Interviewer: This site on a sulfurtransferase from Oceanospirillaceae is mostly helical, with leucines and aromatic rings lying beside charges of both signs. How does an antibody Fv cover the greasy parts while giving the charged groups suitable partners?

The target sequence is: MAKHDKTMTKAITLEVDNDGFLLNHFNWNEDIAQQLAENEGIDLTQNHWQLIHLIRQFYQEFDISPAMRPLTKYIKLHLGPEQASSIYLMQLFPQSPAKYLAKIAGLPRPENCL

The starting Fv is: VH: QVQLQESGPGLVKPSETLSLTCTVSGFSLSYSTWHWVRQAPGKGLEWLGVIRPGGSTYYNTPFTSRLTISVDTSKNQFSLKLSSVTAADTAVYYCARGEPPAFRHWGQGTLVTVSS VL: EIVLTQSPDFQSVTPKEKVTITCRASQSVDSDLHWYQQKPDQSPKLLIKHASTLLSGIPSRFSGSGSGTDFTLTINSLEAEDAATYYCQQTEDYLFTFGQGTKLEIK

Predicted starting complex, target first:
Amino acid sequence: MAKHDKTMTKAITLEVDNDGFLLNHFNWNEDIAQQLAENEGIDLTQNHWQLIHLIRQFYQEFDISPAMRPLTKYIKLHLGPEQASSIYLMQLFPQSPAKYLAKIAGLPRPENCL
Amino acid sequence: QVQLQESGPGLVKPSETLSLTCTVSGFSLSYSTWHWVRQAPGKGLEWLGVIRPGGSTYYNTPFTSRLTISVDTSKNQFSLKLSSVTAADTAVYYCARGEPPAFRHWGQGTLVTVSS
Amino acid sequence: EIVLTQSPDFQSVTPKEKVTITCRASQSVDSDLHWYQQKPDQSPKLLIKHASTLLSGIPSRFSGSGSGTDFTLTINSLEAEDAATYYCQQTEDYLFTFGQGTKLEIK
């Protein structure tokens, strides 16, 4: 049985809230993103990283984590309509793409999370 | 400091291909959308098209058969080719960065004249 | 295609007066409406993004308002250097479009 040691990941100094959101998003880096994703059971691929960097760009522009509609609009304009589909996003970030993408990108919880 | 600079021939003969290059410094092409806009003398701004980080493009409707936008990542440049030009294609051509999505950074523009 | 109609096309204005330029979209663009200033022989300059956000370095006499289909650019106390052509732009979806422009001259 192959199991991820989530205790060892949490032993590394991640300062997160009770829902797993990073407390200081300015201290984020890609190693922290890996640890946040491991805590959620998500294996980051190139397609995940593309979206992670894009949502951080959104945050830099708007000073807010996007809810689902602004997120998909931004993805469509930036990457194209295929990457903005709910099917595609749910495959990468199951259940709540806007929530888990913001969490792993080290950004605040989006308003109106599903 | 992000800077954009258009380059290419200022004079193009009718029926030939207009070819321009935008050289980008201070920012990677991988992290924005990249646009071409033109302005005929005394007229308004006309959006031509965009190239996205993955290489996908979207062209304004009248240009879909004649316009190609492409990137050269090794030179941090993106380019415009407009085929079968006529005098109606005489304009100042601008490249711009979609700072998503408004155009915060523009090149200085280059006049292209289509004339026999 | 989303058509942006500006009003007026041209205005001659006395310095220190308030100037209002409108932009009407043929369908809702939410707040994805931006304003540019273009002086003769220069590239356009972004003044206001997302209907109302003033860019750093732009004088506070400029402001923007509106959402949906009706937008306004206001210059509270016109200065001589504000003589230019002003364009609205929507970025709600591709294809992006510009308004036809409003030329301001100082009288």

Designer: All structures and binding effects here are computed, not measured. Numbering runs sequentially along each chain, with no antibody scheme. Binder residues are marked VH or VL, and the others are the target's.

At the start, VL D32 and VL E92 form salt bridges with K73, and VL D93 with K76. VL K49 and VL H50 engage E61. VH R52 and VL Y94 hydrogen-bond to the backbone of L77, while VH P100 rests against Q57, Y74 and H78.

Interviewer: What does the first step, VL D32N, do to complex formation?

Designer: Complex formation is predicted to be disfavoured. This CDR-L1 aspartate pairs with K73, and asparagine keeps its shape but removes its charge. Losing the salt bridge is the likely cost, although the variant cannot be placed reliably enough to confirm it. The starting design remains the current lead.

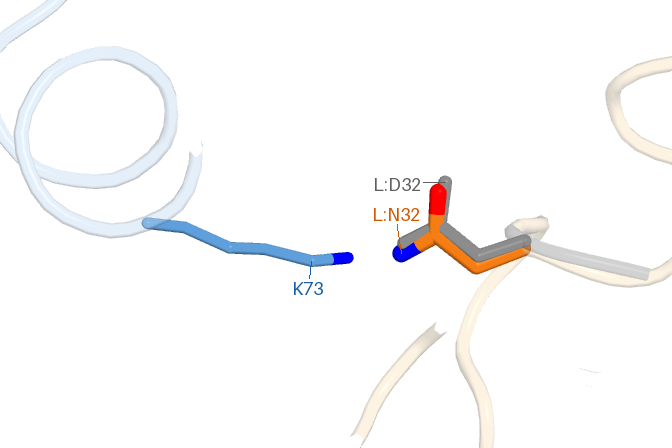
VL D32N laid onto the earlier design's pose near K73, with the old side chain gray, the new one orange and the target's residues blue. Here and below, any dashes link polar atoms that lie close in one sampled model; the description keeps to bonds found in a majority of the models.

Interviewer: Does VH S56N improve affinity?

Designer: No, predicted affinity drops. The serine, in CDR-H2, only grazes L79. Asparagine is larger and has different backbone preferences, but its pose is uncertain, and so faint an original contact does not explain the loss.

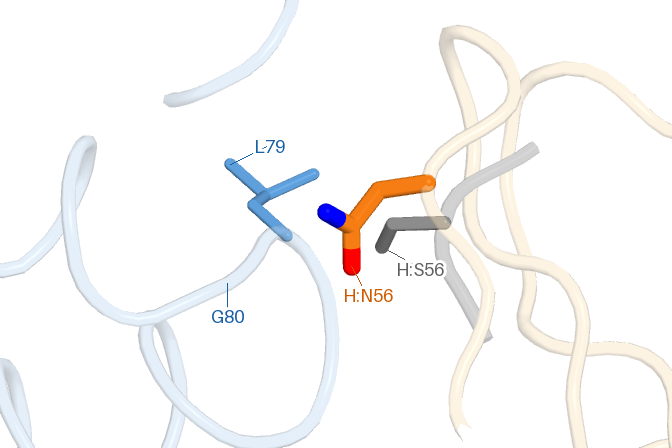
VH S56N beside target L79 and G80.

Interviewer: Is VH E99R worth pursuing?

Designer: No, it is expected to bind worse. This CDR-H3 glutamate sits close to E61, so reversing its charge looks attractive on paper. Yet no dependable pose emerges for arginine. Its length or charge may unsettle the loop, and the glutamate stays.

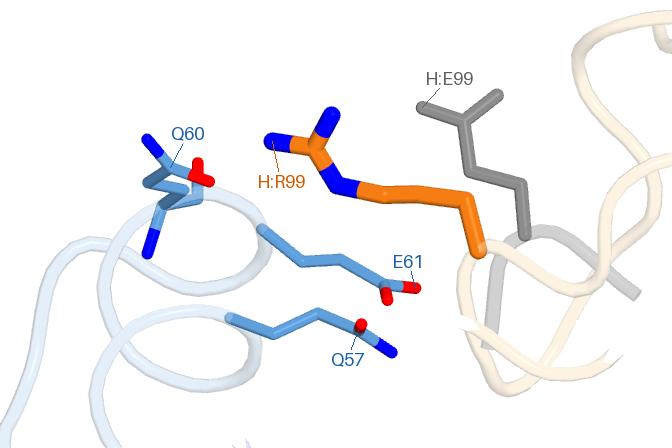
VH E99R with target Q57, Q60 and E61.

Interviewer: What is the prediction for complex formation with VL Y94W?

Designer: It is predicted to be less favourable. The CDR-L3 tyrosine does two jobs, laying its ring against L77 and hydrogen-bonding to that residue's backbone. Tryptophan is aromatic too, but it is bulkier and lacks the hydroxyl. It probably cannot do both jobs, though its placement is unresolved.

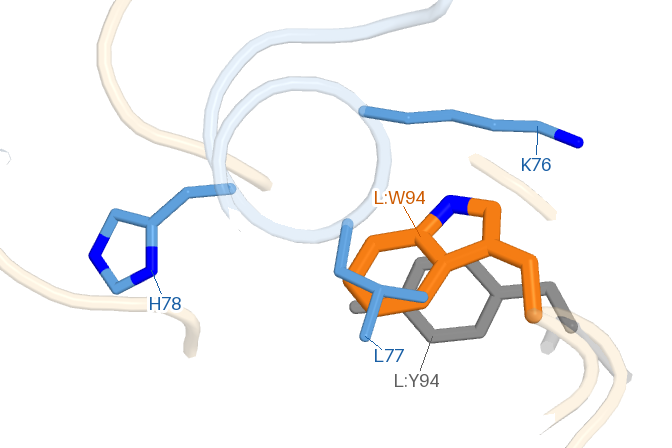
VL Y94W laid onto the earlier design's pose, with target K76, L77 and H78.

Interviewer: Does affinity improve with VL Y94I?

Designer: No, computed affinity falls. Isoleucine is a reasonable neighbour for leucine, but its side chain cannot hydrogen-bond to the L77 backbone. There is again no trustworthy pose, so it is only an inference that hydrophobicity alone is insufficient here.

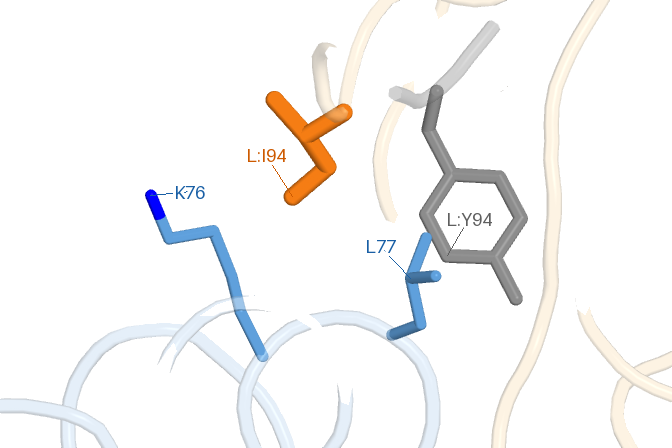
VL Y94I next to target K76 and L77.

Interviewer: Is there a case for pursuing VL E92Q?

Designer: Not for binding, which is predicted to stay about the same. The CDR-L3 glutamate's salt bridge with K73 gives way to a glutamine that just brushes K73 and L77. That bridge seems to contribute little, perhaps because VL D32 also serves the lysine. The current lead is unchanged.

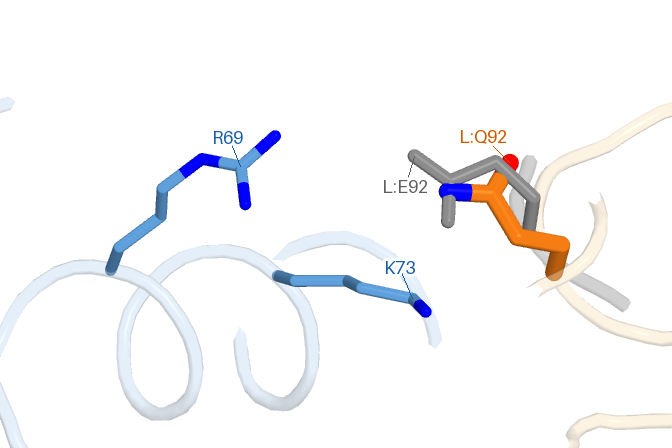
VL E92Q with target R69 and K73.

Interviewer: How does VL E92D+L95P affect complex formation?

Designer: Complex formation is predicted to be favoured, and this becomes the current lead. The shorter aspartate keeps the bridge to K73, and VL D30 gains one to the same lysine. Neither leucine nor proline at VL position 95 makes a lasting target contact, but proline restricts the backbone and may steady CDR-L3. The substitutions arrive together, so neither can take the credit alone.

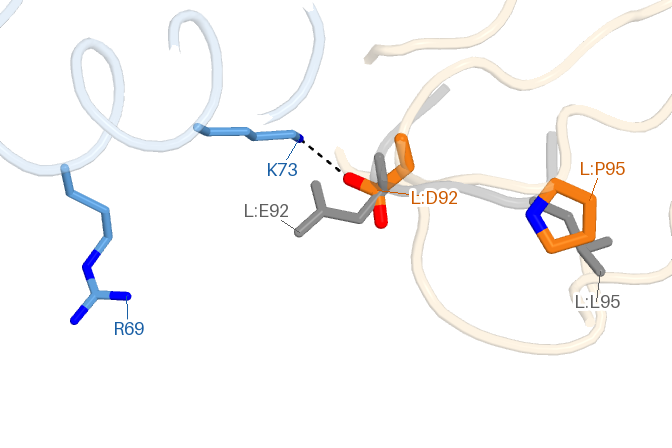
VL E92D+L95P with target R69 and K73.

Interviewer: Does VH P100T + VL Y94M raise affinity over that lead?

Designer: No, predicted affinity drops sharply. Threonine replaces a rigid CDR-H3 proline lying against Q57, Y74 and H78, while methionine removes the ring and hydroxyl that meet L77. The complex has no reliable arrangement, and the loss cannot be divided between the two. Neither is kept.

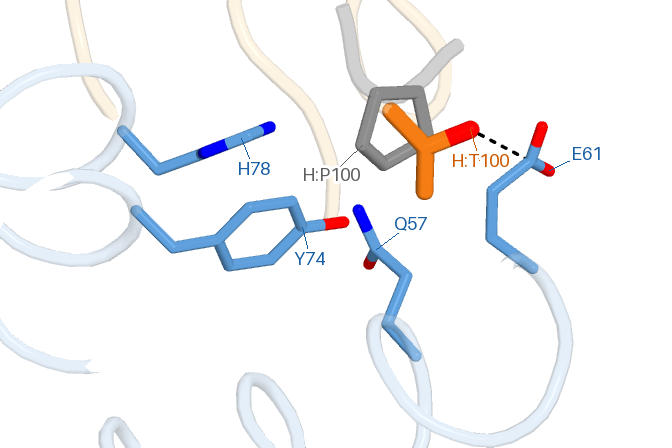
VH P100T among target Q57, E61, Y74 and H78.

Interviewer: Is VL F96V worth taking forward?

Designer: No, it is predicted to bind far worse. This CDR-L3 phenylalanine touches L77, and valine has much less reach. It may leave a gap there or weaken support for neighbouring loops, but the variant's structure is too uncertain to say which.

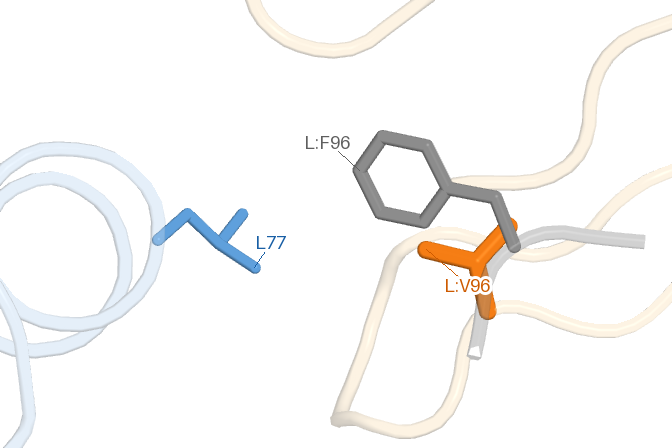
VL F96V beside target L77.

Interviewer: What happens to complex formation with VH A102Y?

Designer: It is predicted to be favoured, so the substitution joins the current lead. Alanine at this CDR-H3 position makes no consistent contact, whereas tyrosine lies against E61 and hydrogen-bonds to it. VH P100 loses its packing with Q57 and H78, as does VL K49 with E61. The new side chain's reach and hydrogen bond apparently outweigh those losses.

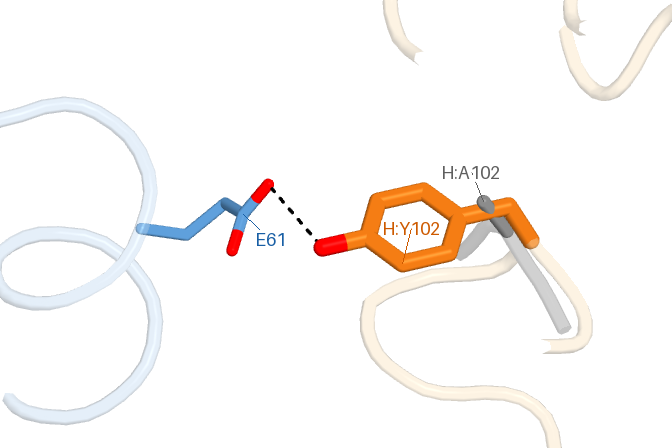
VH A102Y beside target E61.

Interviewer: Does VH Y31L + VL Y94R improve affinity?

Designer: No, modelled affinity falls steeply. VH Y31, in CDR-H1, bonds to Q57 through its backbone, which leucine could in principle still do. Arginine replaces the tyrosine on L77 with a flexible positive charge near the target's lysines. The earlier VL Y94 substitutions make that a suspect, but this step yields no clear pose and isolates neither change.

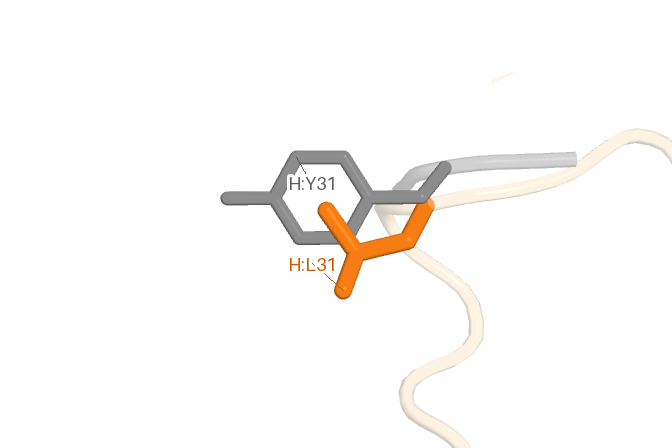
VH Y31L laid onto the earlier design's pose, with no target residue close enough to be drawn.

Interviewer: Does VL D30E merit pursuing?

Designer: Not for binding, as the prediction is essentially unchanged. In the current lead, this CDR-L1 aspartate bridges to both R69 and K73. The longer glutamate keeps only K73, which suggests that the R69 pairing adds little. Aspartate stays.

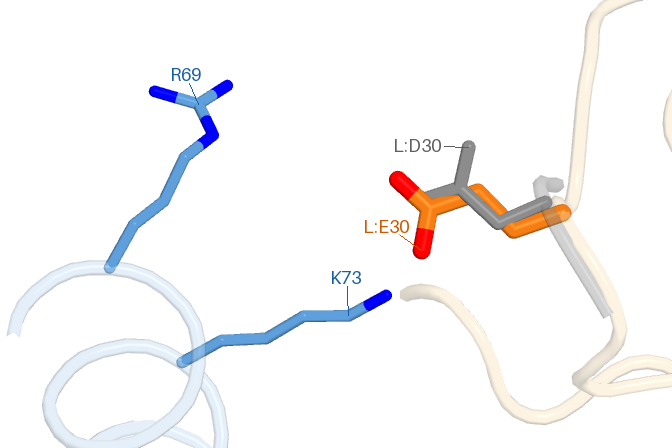
VL D30E with target R69 and K73.

Interviewer: What do you predict for complex formation with VH S56L + VL H50V?

Designer: It is predicted to be strongly disfavoured. In CDR-L2, valine retains the histidine's contact with F62 but loses its hydrogen bond to E61. The leucine skims L79 and G80 as serine does, and also P81. VH Y102 stops packing against E61, although VL K49 gains a bond to the E61 backbone and VL F96 picks up contact with L77. Poorer support for the E61 side chain is a plausible cause, but the leucine may contribute too.

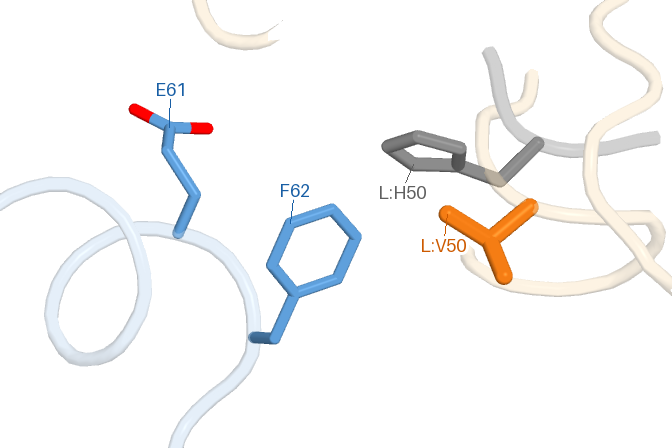
VL H50V with target E61 and F62.

Interviewer: Is affinity higher with VH Y102H + VL Y94M?

Designer: No, computed affinity is much lower. Each replacement keeps half of a tyrosine's role. Histidine bonds to E61 without packing against it, and methionine touches L77 without bonding to its backbone. VH P53 also loses contact with L79, while VL K49 gains packing with E61 and VL F96 with L77. Combining packing with a hydrogen bond seems to matter, though the individual costs are unknown.

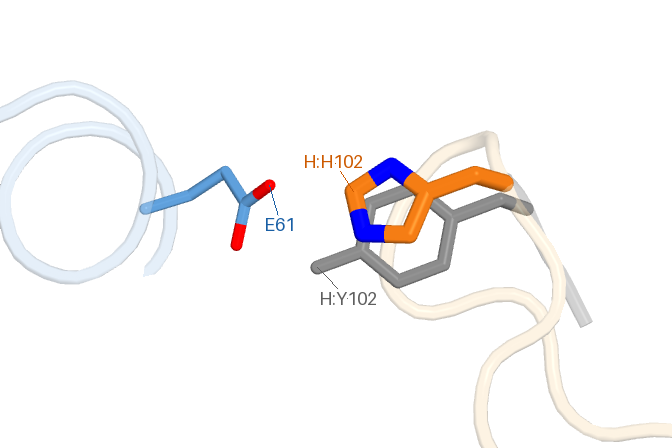
VH Y102H beside target E61.

Interviewer: Is VH S56Y worth pursuing?

Designer: No, it is expected to bind much worse. The serine's glancing contacts with L79 and G80 become equally faint ones with L79, E82 and Q83, and VH R52 loses its bond to the L77 backbone. The ring may displace that arginine. A preference for a small residue would also fit the asparagine and leucine results.

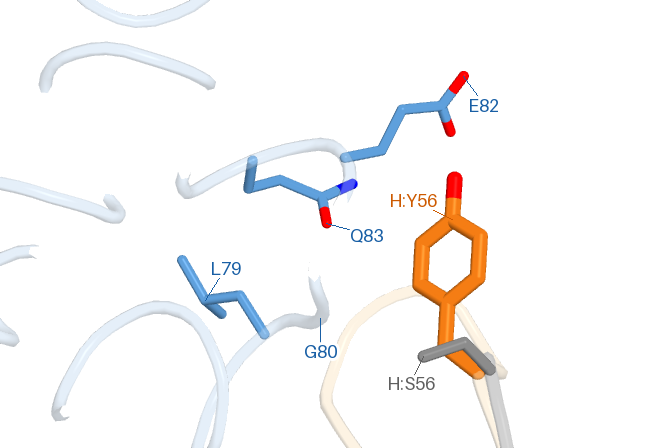
VH S56Y with target L79, G80, E82 and Q83.

Interviewer: How does VH P100I affect complex formation?

Designer: Complex formation is predicted to be favoured, and the substitution is kept. By this stage the proline contacts E61 and Y74. Isoleucine holds both and reaches Q57 and F62. The backbone of VH E99 also gains a hydrogen bond to H78, VL D32 gains one to Y74, and VL K49 packs against E61 again. The branched hydrophobic side chain probably fills this space better, and removing proline may let the loop settle.

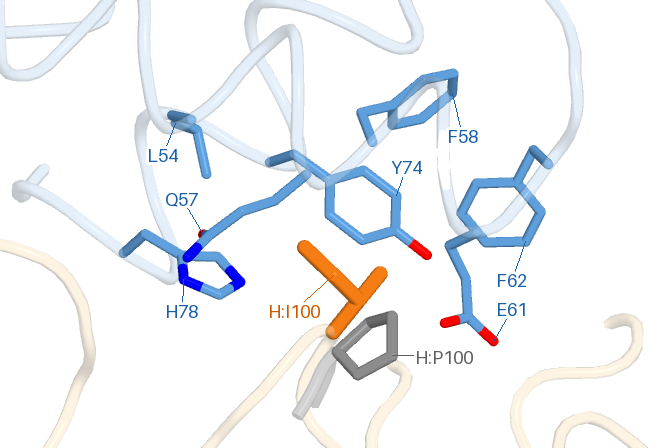
VH P100I among target L54, Q57, F58, E61, F62, Y74 and H78.

Interviewer: Which design is best overall?

Designer: The one carrying VH P100I+A102Y and VL E92D+L95P. It is predicted to bind far better than the start, with moderate confidence in the modelled interface.

Its sequence is: VH: QVQLQESGPGLVKPSETLSLTCTVSGFSLSYSTWHWVRQAPGKGLEWLGVIRPGGSTYYNTPFTSRLTISVDTSKNQFSLKLSSVTAADTAVYYCARGEIPYFRHWGQGTLVTVSS VL: EIVLTQSPDFQSVTPKEKVTITCRASQSVDSDLHWYQQKPDQSPKLLIKHASTLLSGIPSRFSGSGSGTDFTLTINSLEAEDAATYYCQQTDDYPFTFGQGTKLEIK

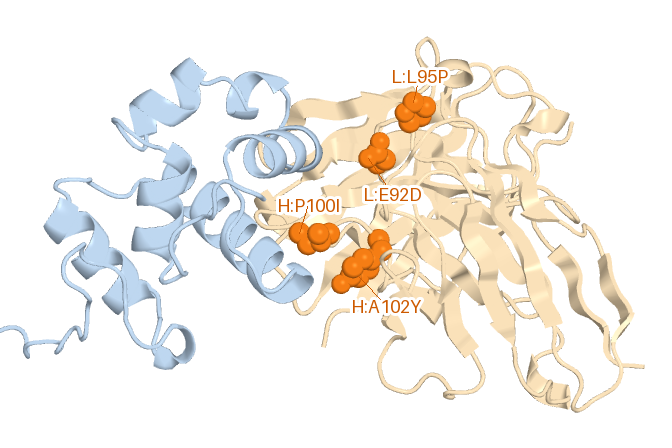
The whole final complex, with the target pale blue, the binder pale orange and the side chains that differ from the start as orange spheres.

Interviewer: What does this target want from a binder?

Designer: The predictions favour a branched hydrophobic residue, VH I100, against F62 and Y74. Around E61 they favour hydrogen-bond donors and a positive charge, supplied by VH Y102, VL H50 and VL K49. K73 is met by the acids VL D32 and VL D92, the latter accompanied by VL P95, and the charge at VL position 32 appears the more important. At L77 they favour VL Y94 for both packing and a backbone hydrogen bond, with VH R52 bonding to the same stretch. VH Y31, VH T33 and VH P53 extend the contact over H53, H78 and L79.

They argue against neutralising VL D32, replacing VL Y94, shrinking VL F96, enlarging VH S56, or turning VH E99 into arginine merely because a target acid lies nearby.